# Mutational analysis of a minibinder against an IS630 family transposase

A surface that mixes nonpolar, polar and charged groups poses a chemical problem: a binder must cover the first while replacing any water it strips from the others. The target here, an IS630 family transposase from the Terrabacteria group, presented such a surface.

Target sequence: MAGHGAWARRRSWHGHSGRGATGSSPKKKSLIATERDPEQRAAWHQDQARLVADDLVFLDETSTQITLTRRHGRAPRGHRLVAAVPRNHGRNVTCLAALRTTGVGPSLVFEGALNGPVFAQWVRTQLVPTLRPGQIVILDNLNVHKAPEARRAIEAAGCQLRFLPAYSPDFNPIELVFSRLKTHLRTIAARTVDALMTAIGDGLNAVTATDARNCVRHAGYS

Starting binder, 89 residues: QRRFRLKFRNIFIVRLDDDDDDDNDDLLSLLLDLALLYRRFQRSNDKEADRDEYRRFIKRNDSKLERFFRKGPKARVLVKLFRRLFEEV

In silico complex, binder last:
Amino acid sequence: MAGHGAWARRRSWHGHSGRGATGSSPKKKSLIATERDPEQRAAWHQDQARLVADDLVFLDETSTQITLTRRHGRAPRGHRLVAAVPRNHGRNVTCLAALRTTGVGPSLVFEGALNGPVFAQWVRTQLVPTLRPGQIVILDNLNVHKAPEARRAIEAAGCQLRFLPAYSPDFNPIELVFSRLKTHLRTIAARTVDALMTAIGDGLNAVTATDARNCVRHAGYS
Amino acid sequence: QRRFRLKFRNIFIVRLDDDDDDDNDDLLSLLLDLALLYRRFQRSNDKEADRDEYRRFIKRNDSKLERFFRKGPKARVLVKLFRRLFEEV
Repeated sequence: MAGHGAWARRRSWHGHSGRGATGSSPKKKSLIATERDPEQRAAWHQDQARLVADDLVFLDETSTQITLTRRHGRAPRGHRLVAAVPRNHGRNVTCLAALRTTGVGPSLVFEGALNGPVFAQWVRTQLVPTLRPGQIVILDNLNVHKAPEARRAIEAAGCQLRFLPAYSPDFNPIELVFSRLKTHLRTIAARTVDALMTAIGDGLNAVTATDARNCVRHAGYS
Repeated sequence: QRRFRLKFRNIFIVRLDDDDDDDNDDLLSLLLDLALLYRRFQRSNDKEADRDEYRRFIKRNDSKLERFFRKGPKARVLVKLFRRLFEEV
């Protein structure tokens, strides 16, 4: 089994790092209970058996950053490490990508945050031309992804748009691709935006069709 | 350097300056439109009609393109690349 199993085998246990012990506020417990809907998750799990993996297109985005110091405390002599760390927040690079059983599809890599208009434009100009009628585009349930223009473009291509249940990254296989990508980026430790963007492109291009199909299978689609 | 930036297969990489205002969103949107026009041109059986659409696109966006030339050299490189490929700008 290629390295994808390491992430899925963890079984999504919660609370280890975020475990507030019994001291978790009632608001935190109430929020988890109200935002995670067992009926929606069960319905999606049932739908997975009916979905044909080769017809699915999974979308998601992830944020990455340049490395301002060699390893967050290994600044060369003569540099003030503390000053570098607090000022790195302006260098976020977003990667928006599509995953199919054949590999990574259309992607967008840019500096900045994703918003509804940019998402809709990428869908219209880059994603939709690669779609064929009958495909199902699957996204997490975020407001950025609910731009009406994106839905209209997907539906005009003869495709469906479906949103995952809230808090259900285990149903989106692209999360496994992003996990591998982030491991690759930590090894590269790019110090400039140009180098970071190149490393992202190289990491996405390295995803084989076998890798992509394994990710999709692991997330429960066949 | 210009061919390196575009990697047209499945990945579209856009490097903008770190200015986060609405102009960056407009520039990104414009570059995505240009990428679509370029891909249509590469696949087209009617190059003349596609060149006419590109000329109209450039004309419609002339003031935006001029504004965005000030944003940084990478935006200029991308715009110049698309203009060169159509040769009618």

All structures and outcomes below were predicted computationally and, though plausible, were not verified by experiment. Each variant was built on the template, the best design up to that point. The starting binder had no reliably predicted position on the target.

## p.Asp25Glu, p.Leu28Arg and p.Leu32Lys

This variant looked like a worse predicted binder than the template and was discarded. All the mutations lay in binder helix 1, where two leucines became positively charged. Neither design could be placed reliably, so contacts could not explain the difference.

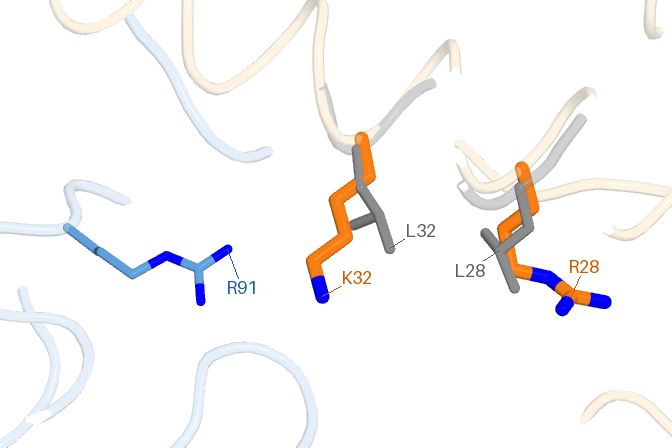
Binder p.Leu32Lys and p.Leu28Arg near target Arg91, with the old binder laid onto the new pose, old side chains gray, new ones orange and target residues blue. Throughout, dashed lines are the polar contacts of just the one model drawn; the text goes by what most predictions agree on, which may be fewer bonds.

## p.Ile11Thr, p.Asp25Glu and p.Ala35Leu

With these mutations applied, predicted binding was greatly enhanced, and the variant became the template. A defined complex emerged, with Thr11 of binder strand 1 resting against target Ser107. In binder helix 1, Glu25 hydrogen-bonded to target Asn115 and touched target Pro117, while Leu35 met target Gln126. The longer helix side chains may have improved reach, but no mutation was tested alone.

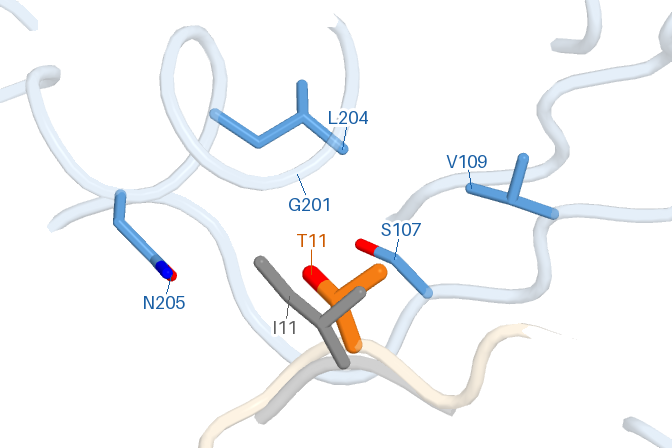
Binder p.Ile11Thr with target Ser107, Val109, Gly201, Leu204 and Asn205.

## p.Leu34Met, p.Leu36Arg and p.Arg76Lys

With these mutations in place, predicted binding stayed about level, and the template was retained. Binder helix positions 34 and 76 made no lasting target contact before or after. Binder Arg36 lay against target Thr125, as leucine had, but brought its positive charge near target Arg124. Binder Asp33 also lost its hydrogen bond to target Gln121, without evident net cost.

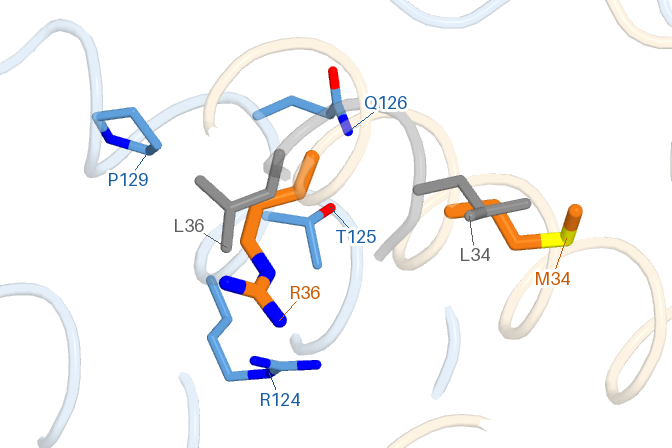
Binder p.Leu36Arg and p.Leu34Met with target Arg124, Thr125, Gln126 and Pro129.

## p.Arg15Lys and p.Leu28Glu

In predicted binding, this pair made the binder far inferior to the template and was discarded. Binder loop residue Arg15 had formed a salt bridge with target Asp194 and lain along Val193 and Met197. Binder Leu28 had covered target Leu108, Phe110 and Val118. The variant could no longer be placed reliably. A carboxylate probably suited that nonpolar patch poorly, although the shorter lysine may also have contributed.

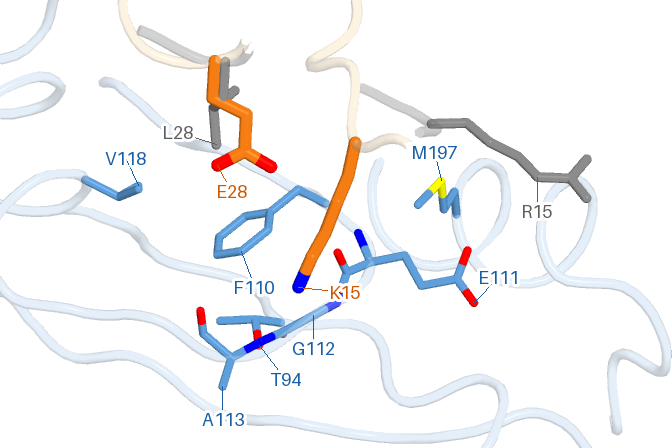
Binder p.Arg15Lys and p.Leu28Glu, laid onto the earlier design's pose, with target Phe110, Glu111, Val118 and Met197.

## p.Leu16Phe and p.Ser29Ile

Grafting this pair onto the template improved its modelled grip, and both mutations were carried forward. In binder helix 1, Ile29 gave up serine's side-chain hydrogen bond to target Gln121, kept the backbone bond and packing, and reached target Pro117. Covering the nonpolar proline ring plausibly outweighed the lost bond. Binder loop residue Leu16 had grazed target Glu111, whereas Phe16 made no persistent contact, leaving its role uncertain.

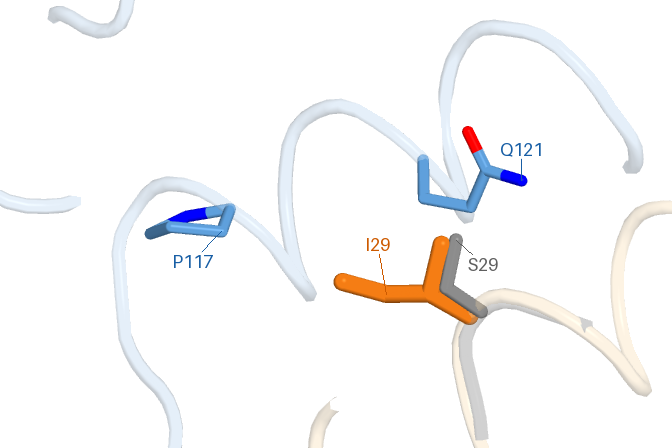
Binder p.Ser29Ile with target Pro117 and Gln121.

## p.Asp20Gln and p.Leu32Met

These mutations yielded a binder predicted to grip about as firmly as the template, which was retained. Binder loop position 20 stayed out of the interface. Binder Met32 preserved leucine's packing against target Leu108, Gln121 and Trp122 and its backbone bond to Gln126, suggesting tolerance for a similar nonpolar chain. Its packing against target Gln126 disappeared, as did the template's salt bridge from binder Arg15 to target Glu111.

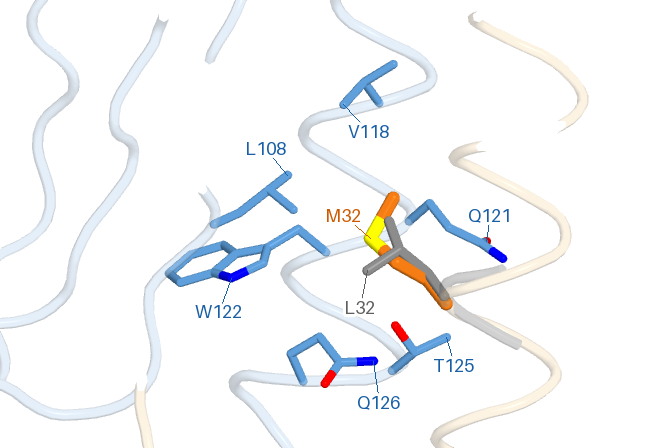
Binder p.Leu32Met with target Leu108, Gln121, Trp122 and Gln126.

## p.Arg15Val and p.Asp21Trp

This variant looked like a worse predicted binder than the template and was dropped. Binder Arg15 had bridged target Glu111 and Asp194, whereas the short, uncharged valine only brushed target Asp194 and Met197. Trp21, in binder helix 1, gained packing against target Glu111 and Gly112, apparently too little to compensate.

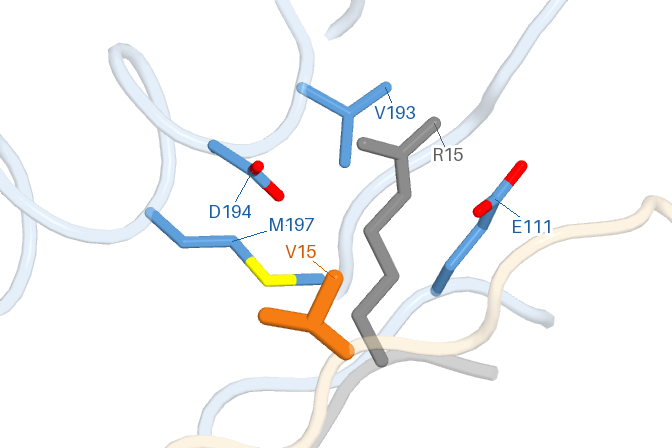
Binder p.Arg15Val with target Glu111, Val193, Asp194 and Met197.

## p.Phe12Tyr, p.Ile13Tyr and p.Leu28Val

With these mutations applied, computed binding was sharply reduced, and the template stood. In the binder strand, Tyr12 kept the backbone bonds to target Ser107 and Val109 but leaned on Gln126 instead of Leu108. Binder Tyr13 exchanged target Val109 for Gly201, and the shorter binder Val28 no longer reached target Leu108. Uncovering the target's nonpolar strand residues was probably costly. Despite new packing elsewhere, binder Leu32 and Leu35 also lost contacts with target Gln126, and binder Arg15 its bridge to target Glu111.

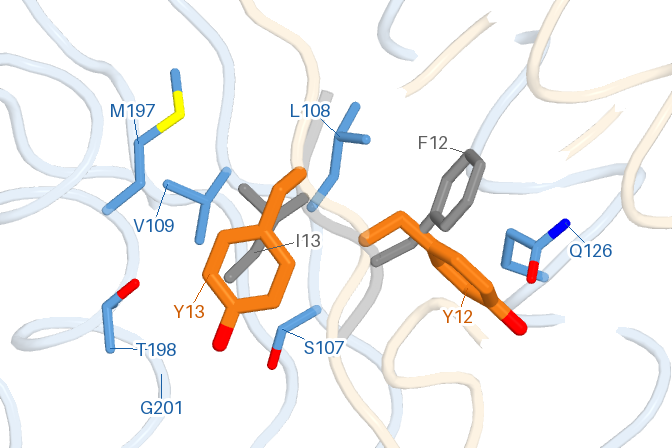
Binder p.Phe12Tyr and p.Ile13Tyr with target Leu108, Val109, Gln126, Met197 and Gly201.

## p.Leu36Arg and p.Gly72Ser

With this pair in place, predicted binding rose markedly, and the variant became the template. Binder Arg36 kept leucine's contact with target Thr125, again near the like charge of target Arg124, while binder loop position 72 remained outside the interface. Elsewhere, binder Phe16 settled against target Phe110 and Glu111, and binder Glu25 regained contact with target Pro117. The benefit may therefore have been indirect. Local contacts did not explain it, and p.Leu36Arg had earlier appeared in a neutral variant.

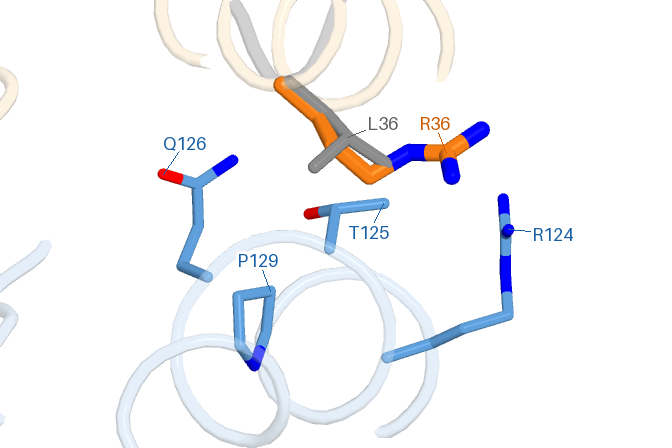
Binder p.Leu36Arg with target Arg124, Thr125, Gln126 and Pro129.

## p.Arg3Ser, p.Arg15Phe and p.Asp50Val

In modelled binding, these mutations made the binder inferior to the template and were not kept. Binder positions 3 and 50 had no stable target partner in either design. Binder Phe15 rested against target Asp194 and Met197 but could not reproduce arginine's salt bridges, the likeliest source of the decline.

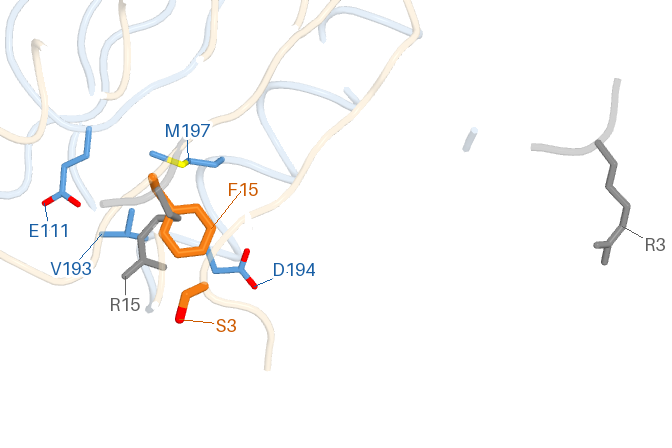
Binder p.Arg15Phe and p.Arg3Ser with target Glu111, Val193, Asp194 and Met197.

## p.Phe12Val, p.Phe16Leu and p.Asp21Arg

Grafting these mutations onto the template loosened its predicted grip, so they were discarded. Binder Val12 preserved the strand pairing and contact with target Leu108, and binder position 21 remained unengaged. Binder Leu16 lost phenylalanine's contact with target Phe110 and only skimmed Glu111, while binder Glu25 left target Pro117. Replacing aromatic rings with smaller groups may have buried less surface.

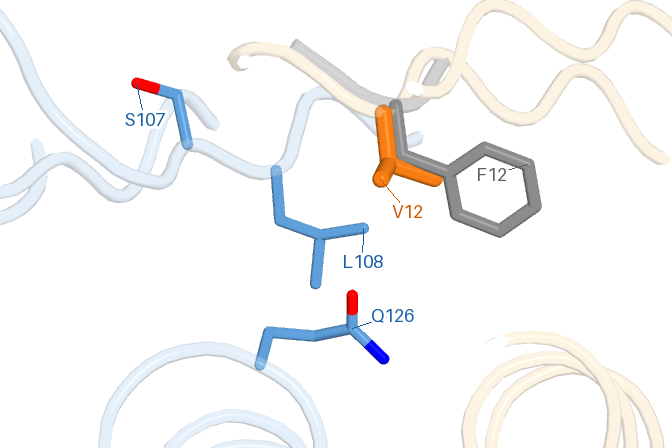
Binder p.Phe12Val with target Ser107, Leu108 and Gln126.

## p.Asn10Pro and p.Arg15Phe

This pair yielded a binder expected to grip less firmly than the template and was dropped. Binder loop residue Pro10 retained contacts with target Gly105 and Ser107 but, lacking a donor, lost asparagine's hydrogen bond to the target Val104 backbone. Binder Phe15 again forfeited arginine's salt bridges, and binder Phe16 left target Glu111. Binder Asp18 gained a bridge to target Arg91 but also approached the like-charged Glu111.

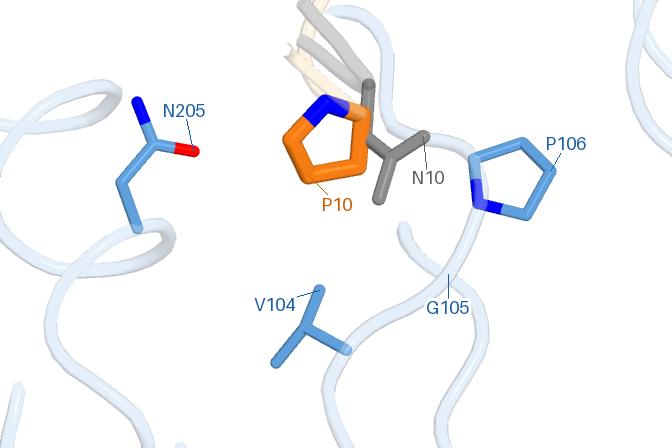
Binder p.Asn10Pro with target Val104, Gly105, Pro106 and Asn205.

## p.Glu25Gln, p.Ile29Asp and p.Ser63Arg

This variant looked like a much worse predicted binder than the template and was rejected. Binder Gln25 still hydrogen-bonded to target Asn115, and binder Asp29 still met target Gln121, but both lost their predecessors' packing against target Pro117. Exposing that ring and placing a charge nearby was probably unfavorable. Position 63, in binder helix 2, made no lasting contact either way.

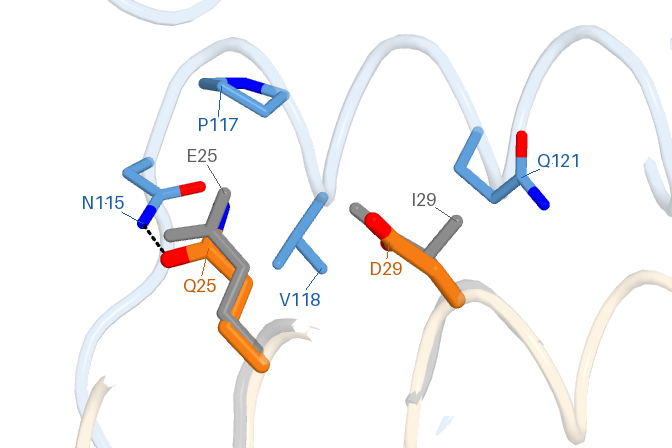
Binder p.Glu25Gln and p.Ile29Asp with target Asn115, Pro117, Val118 and Gln121.

## p.Gln1Gly and p.Arg15Phe

With this pair applied, predicted binding was reduced, and the template stood. Binder position 1 did not engage the target in either form, which pointed to position 15. There, phenylalanine lost the bridges to target Glu111 and Asp194 and the contact with Val193. A new bridge from binder Lys74 to target Asp194 apparently fell short of replacing them.

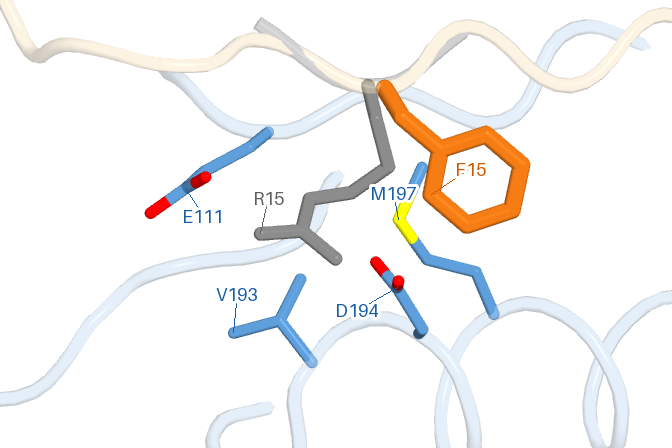
Binder p.Arg15Phe with target Glu111, Val193, Asp194 and Met197.

## p.Asp19Glu and p.Leu28Lys

With these mutations in place, computed binding fell, and neither was kept. Binder Lys28 still touched target Phe110 and Val118 but lost Leu108, and its charge probably suited this nonpolar patch poorly. Binder Phe16 disengaged from target Phe110 and Glu111, and binder loop position 19 lost a marginal contact with target Arg91. Binder Lys74 again gained a bridge to target Asp194.

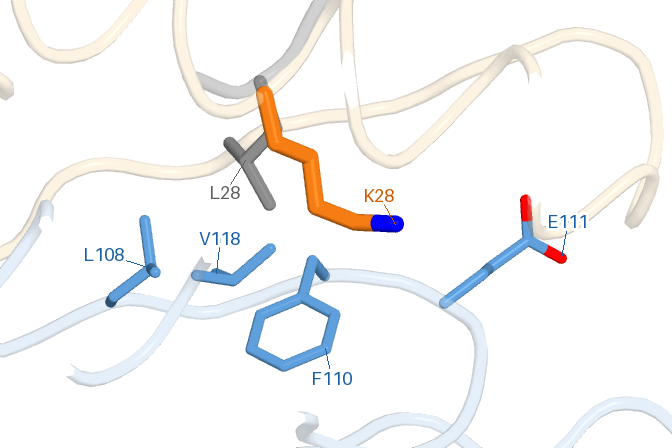
Binder p.Leu28Lys with target Leu108, Phe110, Glu111 and Val118.

## The final design and the target's preferences

The best design carried p.Ile11Thr, p.Leu16Phe, p.Asp25Glu, p.Ser29Ile, p.Ala35Leu, p.Leu36Arg and p.Gly72Ser. It was predicted to bind far better than the starting binder, through a confidently modelled interface.

Final sequence: QRRFRLKFRNTFIVRFDDDDDDDNEDLLILLLDLLRLYRRFQRSNDKEADRDEYRRFIKRNDSKLERFFRKSPKARVLVKLFRRLFEEV

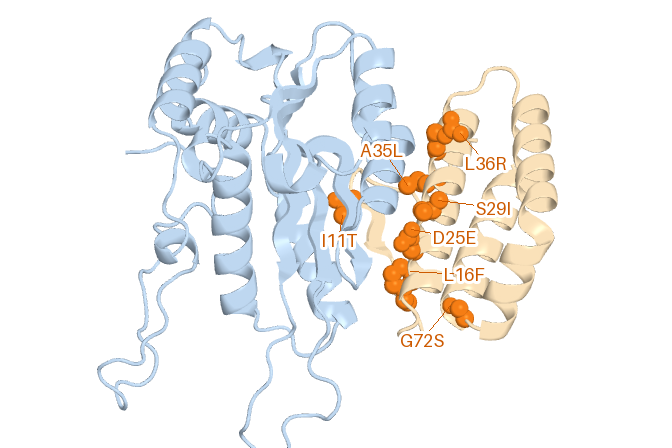
The final complex, with the target pale blue, the binder pale orange and side chains that differ from the start as orange spheres.

Because mutations were always combined, preferences at single positions remained inferences. The predictions favored a binder strand paired with target Ser107 and Val109, with nonpolar binder Phe12 and Ile13 covering target Leu108, Val109 and Met197. In the following binder loop, they favored arginine at 15, bridging target Glu111 and Asp194, and an aromatic ring at 16 against target Phe110.

Along binder helix 1, they favored a hydrogen-bonding group at 25 for target Asn115, leucine at 28 for the patch around target Phe110, isoleucine at 29 for target Pro117, leucine or methionine at 32 for target Trp122, and leucine at 35 beside target Gln126. They argued against charge at binder positions 28 and 29, smaller side chains at 16 and 28, tyrosines at 12 and 13 together, and replacing Arg15.